The target was the WGR domain of protein ADP-ribosyltransferase PARP3 from Glycine max.

Target sequence: GGKIFERDGILYNCAFSVCDQGRGLNDYCVMQLIVVPENRLHLYFKKGRVGDDPNAEERLEEWDNVDGALKEFVRLFEEITGNEFEPWEREKKFQKKPLKF

Starting nanobody (VHH), numbered sequentially along the chain: EVQLVESGGGVVQPGGSLRLSCAASGFTLSKHPMYWYRQAAGIERELIAAILGGGTTHYVDSVKGRFTISRDNSENTMYLQMNSLRAEDTGLYYCARSDKRYVWLGGKPDFDSWGQGTLVTVSS

The two are predicted to dock like this:
């Protein structure tokens, strides 16, 4: 329970999905930077399949350095999606890649 | 060299309490995500609780409200206070450290060191 981190008009709160026709796959990924007390950020990551939440991969990483947290958020975003995070914003100019979000 | 030593296990009746300790050496405990796991006979180890370096804690649903993870940085020791114990809490309890900056809240655990375990038996 904290506020989503915002810088330069960008909210660091991403949600993705992928659907594989013919296989019935419906996977999701959530990434958030959350402001917490004492000038820290939590990088929240959850990845799973719709309807199978108990088996979802869920992680929380604590950072006391904003720039470090931002770099790791961007690194994970690019790893998961195959797209650069950059100012175009994550949901506007996505190029969907095979087997990626 | 990283070492973790668990202690405080024993035999207790249902509804009773125990406090487990995890003494760490070779690193500063408060700078790493730390975990408590347990292993019942014939079952794989399961995550019970985690604490991040900044003090945020997480618990699995089966122990929420009954178990409390804490630490004493001056003693470089982590604790697990177990209250309202039940027969299904019986098992070998381990503490563990991860070399990752993140803690697993669900899914497969990822850690690089753990102790030998301390046995908790809940029986009437």
């Amino acid at each position: 329970g904290g506020k989503i981190f915002e810088r330069d008009g960008i909210l660091y709160n991403c949600a993705f999905s992928v659907c594989d026709q013919g296989r019935g796959l419906n996977d999701y990924c959530v990434m958030q930077l959350i402001v917490v007390p004492e000038n820290r950020l939590h990088l929240y990551f959850k990845k799973g399949r719709v309807g199978d939440d108990p088996n979802a991969e869920e992680r929380l990483e604590e950072w006391d350095n904003v720039d470090g947290a931002l770099k790791e958020f961007v690194r994970l975003f690019e790893e998961i999606t195959g797209n650069e995070f950059e100012p175009w914003e994550r949901e506007k100019k996505f190029q969907k890649k095979p087997l990626k979000f | 060299e990283v070492q973790l030593v668990e202690s405080g296990g024993g035999v207790v009746q249902p509804g009773g309490s125990l406090r487990l300790s995890c003494a760490a050496s070779g690193f500063t405990l408060s700078k790493h995500p730390m975990y408590w796991y347990r292993q019942a006979a014939g079952i794989e180890r399961e995550l019970i609780a985690a604490i991040l370096g900044g003090g945020t804690t997480h618990y699995v649903d089966s122990v929420k409200g009954r178990f409390t993870i804490s630490r004493d940085n001056s003693e470089n020791t982590m604790y697990l206070q177990m209250n309202s114990l039940r027969a299904e809490d019986t098992g070998l309890y381990y503490c563990a450290r991860s070399d990752k900056r993140y803690v697993w809240l669900g899914g497969k655990p990822d850690f690089d060191s753990w102790g030998q375990g301390t046995l908790v038996t809940v029986s009437s």

All structures and binding effects were computed rather than measured, with each variant judged by a model's score for its interface.

## Trial 1: R101F and W104H

R101F and W104H altered the binder's CDR3. Arg101 had formed a salt bridge with target Glu61, packed against Glu61 and Trp63, and hydrogen-bonded to the Glu62 backbone, while Trp104 had rested on target Glu57 and Arg59. The pair was predicted to destabilize the complex, so the starting sequence remained the working design. The variant could not be placed reliably on the target, and neither swap could be singled out as the cause.

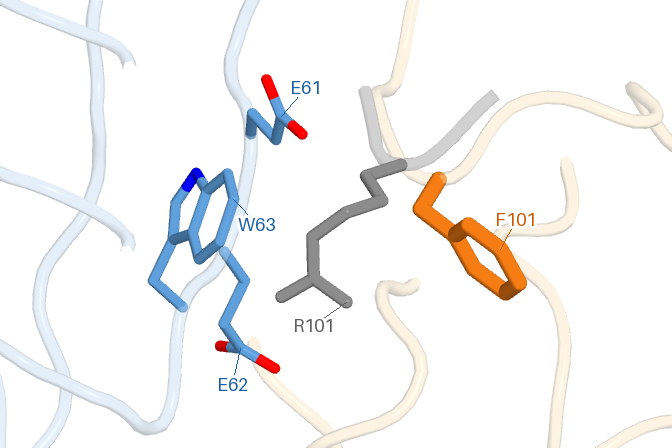
R101F is shown with the old side chain in gray, the new one in orange, and target Glu61, Glu62 and Trp63 in blue. Dashes in these pictures mark polar contacts in a single prediction; a bond that most other predictions lack is treated as absent in the text.

## Trial 2: V103L

V103L lengthened a CDR3 residue that had lain against target Leu60 and shared a backbone hydrogen bond with it. Computed binding was essentially unchanged, and the swap was not kept. No dependable structure emerged, although the result suggested that either aliphatic side chain was acceptable here.

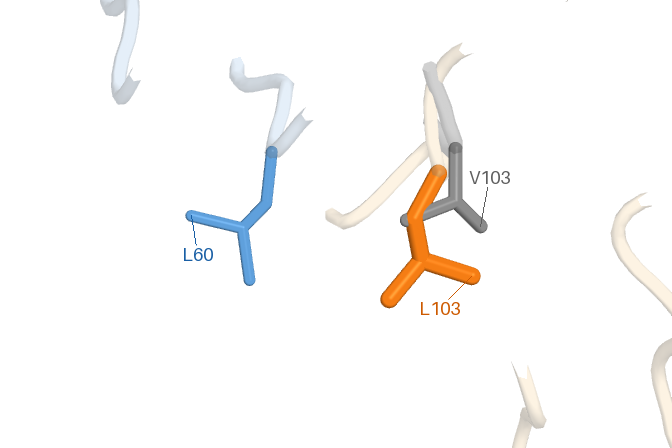
V103L is shown beside target Leu60.

## Trial 3: W104Y and L105D

W104Y and L105D changed adjacent CDR3 residues. Trp104 had contacted target Glu57 and Arg59, and Leu105 had packed against target Glu58 and Leu60 while pairing with the Glu58 backbone. The variant scored below the working design. Its binding geometry was uncertain. Replacing leucine with a carboxylate beside a glutamate-rich strand may have been costly, but that effect was not separated from the tyrosine's.

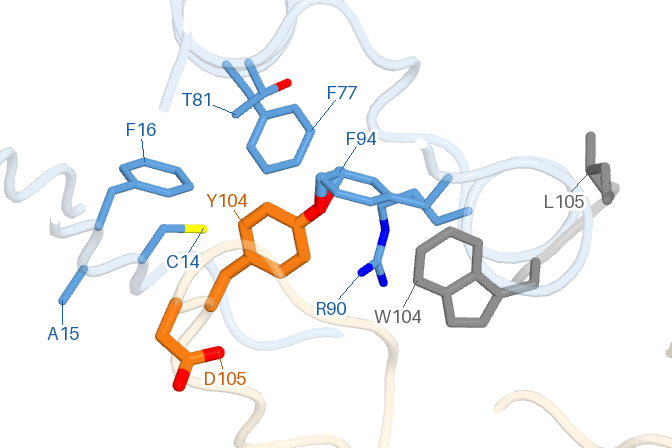
W104Y and L105D are shown with the old binder laid onto the new pose, near target residues including Phe16, Phe77, Arg90 and Phe94.

## Trial 4: G53K

G53K added a long, positive side chain in CDR2, where Gly53 had only grazed target Glu62. The score stayed about level, and glycine was retained. Lys53 likewise made only marginal contact with Glu62, so the opposite charges apparently never formed a useful pair.

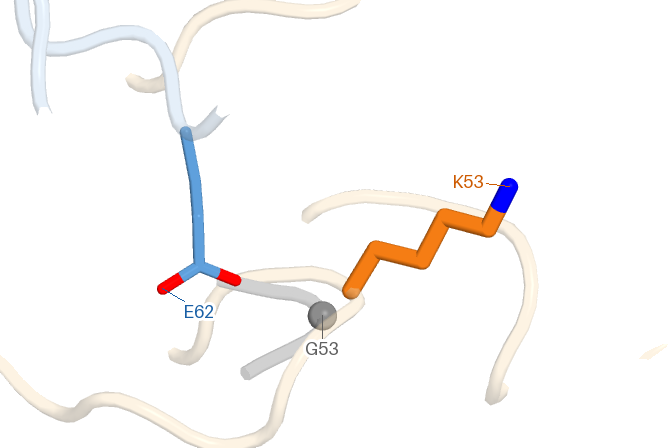
G53K is shown beside target Glu62.

## Trial 5: R101T

R101T removed the CDR3 arginine that had bridged to target Glu61, leaned on Trp63 and hydrogen-bonded to the Glu62 backbone. The variant scored on a par with the working design and was set aside. Its contacts could not be assigned with confidence. Because threonine cannot form a salt bridge, that interaction seemed dispensable in this background.

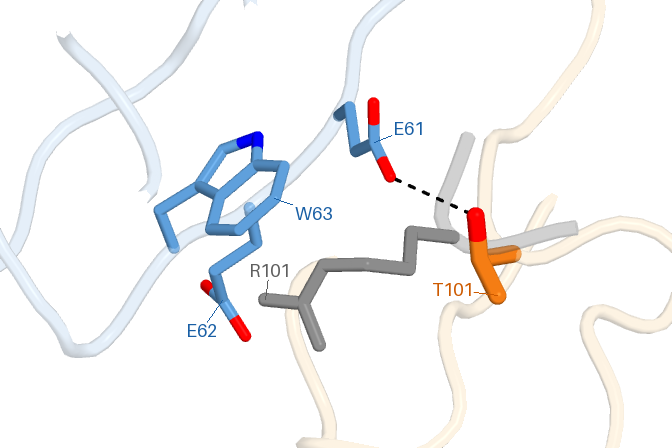
R101T is shown with target Glu61, Glu62 and Trp63.

## Trial 6: L52S and V103L

L52S in CDR2 was combined with V103L in CDR3. Leu52 had sat against target Glu61 and Glu62, and Val103 had both packed and paired backbones with target Leu60. Together the swaps were predicted to stabilize the complex, and both entered the working design.

Ser52 hydrogen-bonded to target Glu62, while Leu103 kept the backbone bond to Leu60 without the packing. Binder Arg101 lost its contacts with target Glu61 and the Glu62 backbone in this model. Since V103L alone had been neutral, L52S was the likelier source of the gain, plausibly because a small hydroxyl suited the acidic surface better than a hydrocarbon.

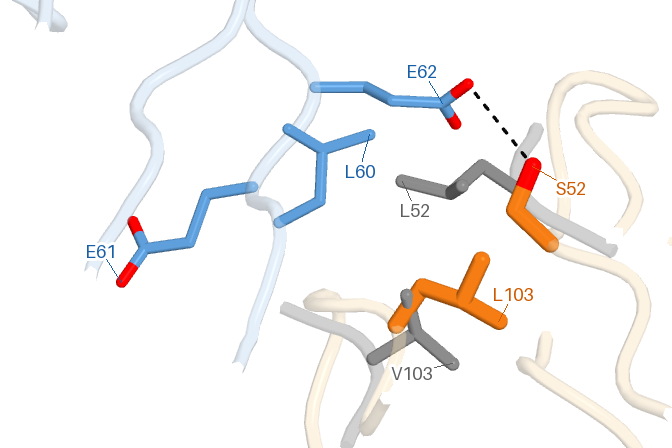
L52S and V103L are shown with target Leu60, Glu61 and Glu62.

## Trial 7: F111A

F111A removed an aromatic ring from a CDR3 position that had no persistent contact with the target. Computed binding went up, and the swap was carried forward. Ala111 did not engage the target either, so the contacts did not explain the gain. An indirect effect on the shape of the loop was one possibility.

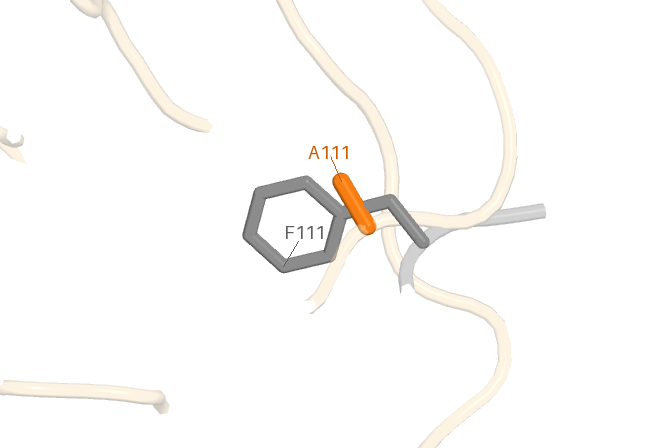
F111A is shown with no target residue close enough to be drawn.

## Trial 8: L103Y and L105H

L103Y and L105H put polar rings in place of two CDR3 leucines. Their backbones had bonded to target Leu60 and Glu58, respectively, and Leu105 had also lain against Glu58 and Arg59. This variant was far inferior by the score and yielded no trustworthy bound structure. The rings may have disturbed the close pairing of the two backbones, though the share of each swap was unknown.

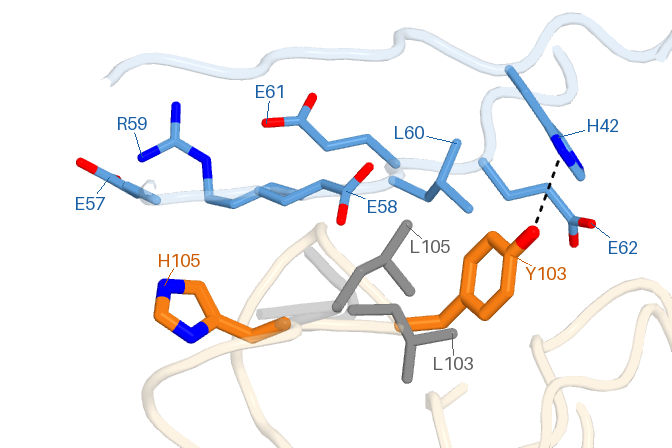
L103Y and L105H are shown with target His42 and the stretch from Glu57 to Glu62.

## Trial 9: G53K

G53K was tested again in the updated working design, where Gly53 of CDR2 had no lasting target contact. Computed binding hardly moved, and the swap was left out. Lys53 brushed target Glu62, and binder Trp104 regained contact with target Arg59. As in trial 4, a positive charge merely near a glutamate appeared to add little.

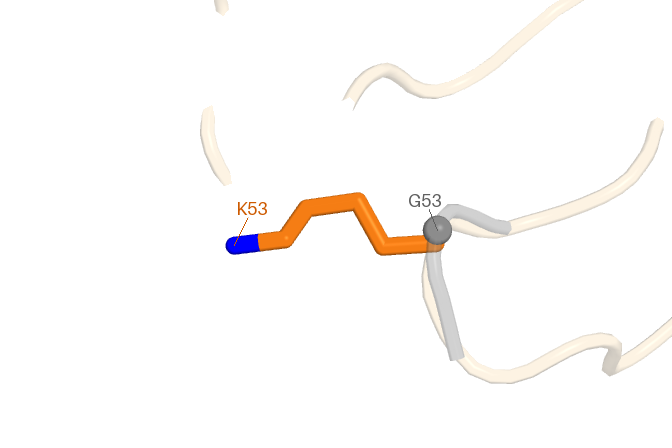
G53K is shown with no target residue within drawing distance.

## Trial 10: L103V

L103V restored the starting CDR3 residue where leucine had contributed only a backbone hydrogen bond to target Leu60. The two versions scored alike, and leucine stayed. Val103 kept that bond and added packing against Leu60, while binder Trp104 again reached target Arg59. The tie supported the view that Ser52 had supplied the gain in trial 6.

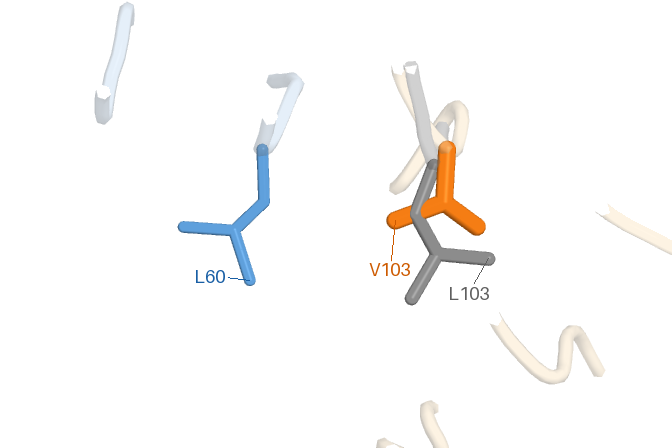
L103V is shown beside target Leu60.

## Trial 11: S52T and G106R

S52T in CDR2 was paired with G106R in CDR3. Ser52 had hydrogen-bonded to target Glu62, and the Gly106 backbone to that of target Glu58. The combination was predicted to destabilize the complex severely.

Thr52 preserved its bond. Arg106 formed salt bridges with target Asp53 and Glu58, but lost the backbone bond and came close to the positive target Lys46. Binder Thr56 switched its hydrogen bond from target Glu62 to Arg40, and binder His58 met target Leu60. The new salt bridges apparently could not offset the disrupted hydrogen bonds and charge repulsion, although this trial alone did not separate the swaps.

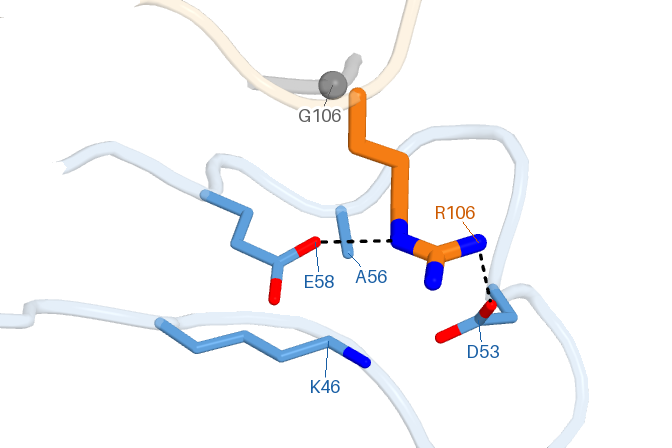
G106R is shown with target Lys46, Asp53, Ala56 and Glu58.

## Trial 12: Y102D

Y102D replaced the CDR3 tyrosine that had lain across target Arg59 and Glu61. Computed binding went down sharply. Asp102 made a salt bridge with Arg59 but also pressed its negative charge close to Glu61. Added packing of binder Leu103 on target Leu60 and binder Trp104 on target Arg59 did not compensate. A neutral ring could probably cover both oppositely charged neighbors, whereas aspartate offered less surface and repelled one of them.

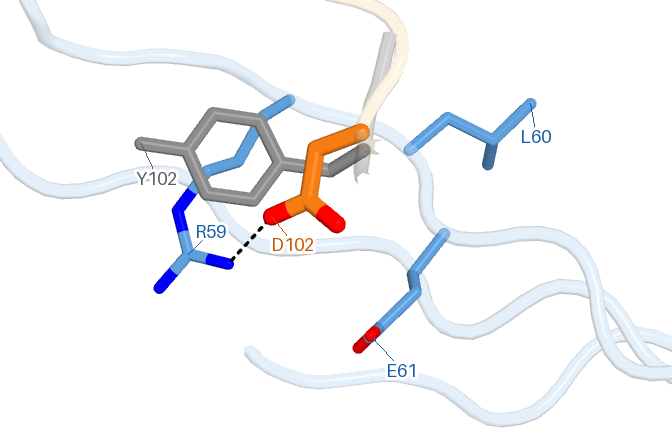
Y102D is shown with target Arg59, Leu60 and Glu61.

## Trial 13: R101V and W104K

R101V and W104K were made together in CDR3. At this stage Arg101 had been hydrogen-bonded to the backbone of target Glu62, and Trp104 had rested on target Glu57. The variant scored far below the working design, and its position on the target was unresolved. Threonine had been tolerated at 101 in an earlier background, but that did not establish which swap was responsible here.

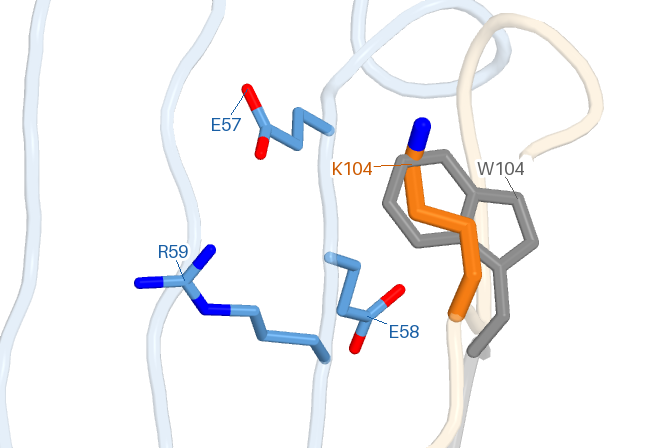
W104K is shown with target Glu57, Glu58 and Arg59.

## Trial 14: L103Q and W104N

L103Q and W104N introduced two amides into CDR3, where Leu103 had paired with the backbone of target Leu60 and Trp104 had touched target Glu57. Predicted stability was about the same, and neither swap was adopted. Gln103 held the backbone bond, Asn104 only skimmed target Glu58, and binder Gly106 lost its backbone bond to Glu58. Neither hydrophobic side chain appeared essential, although opposing effects could have canceled.

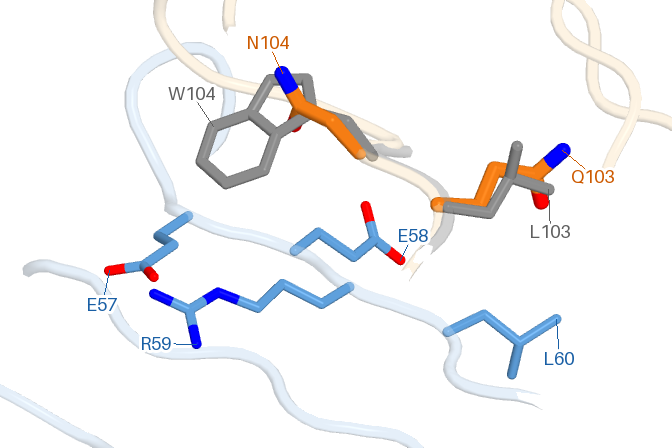
L103Q and W104N are shown with target Glu57, Glu58, Arg59 and Leu60.

## Trial 15: S52T

S52T alone added a methyl group to the CDR2 serine that had bonded to target Glu62. The result was probably inferior by the score, and serine was kept. Thr52 maintained the bond and packed against Glu62, and binder His58 contacted target Leu60, but binder Thr56 again lost its bond to Glu62. The branched side chain may have crowded this polar site. The much larger loss in trial 11 therefore pointed mainly to G106R.

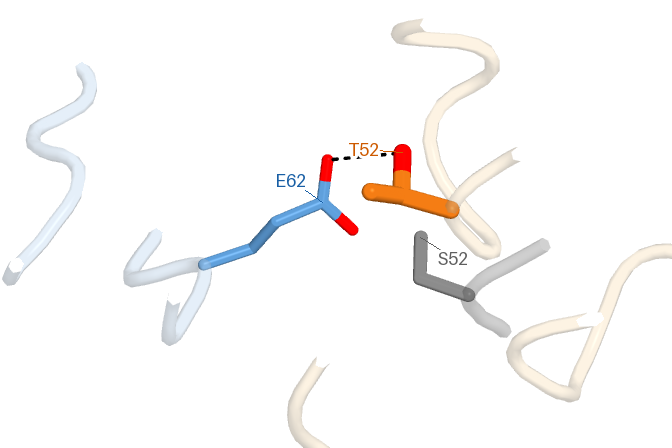
S52T is shown beside target Glu62.

## Trial 16: W104Q

W104Q exchanged the CDR3 tryptophan lying against target Glu57 for a smaller, neutral, polar residue. The variant scored above the working design and replaced it. Gln104 made only glancing contact with target Glu58 and Arg59, so no new interaction accounted for the gain. A flexible amide may have been easier to accommodate beside these charged residues than a bulky indole.

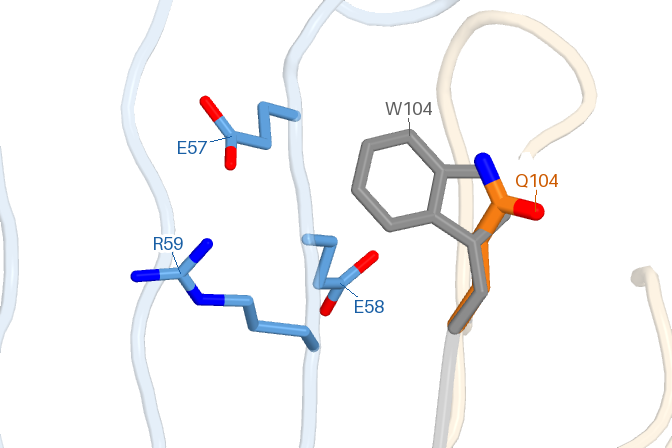
W104Q is shown with target Glu57, Glu58 and Arg59.

## Trial 17: L103F

L103F placed an aromatic ring at the CDR3 position whose backbone had bonded to target Leu60. Computed binding went down, and leucine was retained. Phe103 kept the bond and added packing against target Leu60 and Glu62, so the loss was not evident from the contacts. Together with the tyrosine-containing variant of trial 8, it suggested that a ring fitted poorly here.

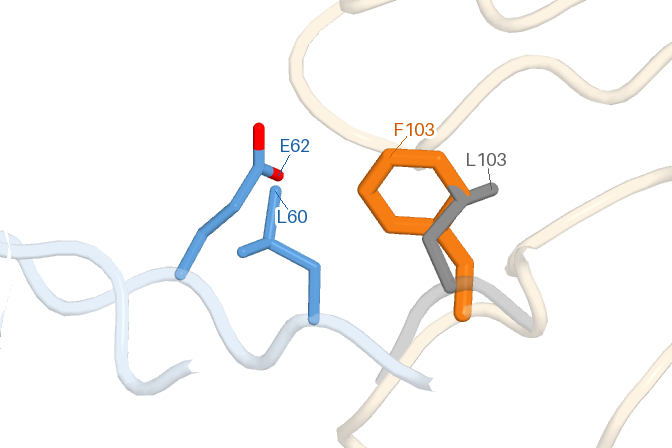
L103F is shown with target Leu60 and Glu62.

## Final design and target preferences

The best design came from trial 16 and carried L52S, V103L, W104Q and F111A. It was far superior to the starting nanobody by the score, and its interface was predicted with moderate confidence.

Final sequence: EVQLVESGGGVVQPGGSLRLSCAASGFTLSKHPMYWYRQAAGIERELIAAISGGGTTHYVDSVKGRFTISRDNSENTMYLQMNSLRAEDTGLYYCARSDKRYLQLGGKPDADSWGQGTLVTVSS

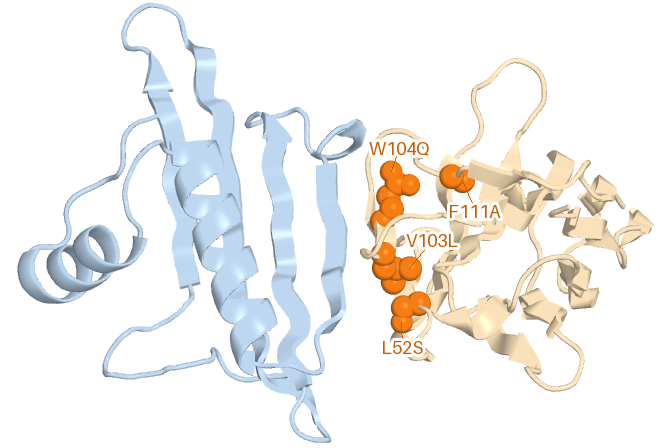
The final complex is shown with the target in pale blue, the binder in pale orange, and side chains that differ from the start as orange spheres.

The predictions favored a binder whose CDR3 backbone ran along the target's largely acidic strand. In the final model, binder Leu103 paired with target Leu60, binder Leu105 and Gly106 with target Glu58, and binder Gly107 with target Ala56 in the adjoining loop. Binder Tyr102 covered target Arg59 and Glu61, while Leu105 lay against target Tyr44, Glu58, Arg59 and Leu60. From CDR2, Ser52 and Thr56 both hydrogen-bonded to target Glu62. Binder Arg101 again contacted target Glu61, Glu62 and Trp63, although threonine had scored comparably in the starting background.

On the binder, the predictions favored a small hydroxyl at 52, a neutral aromatic at 102, valine or leucine at 103, glutamine over tryptophan at 104, glycine at 106 and, away from the target, alanine over phenylalanine at 111. Leucine remained the safest choice at 105, though it was only ever replaced alongside another swap. They disfavored a negative charge at 102, a ring at 103, and probably arginine at 106 and threonine at 52. Added salt bridges brought no net predicted benefit when they came with a nearby like charge or the loss of backbone pairing.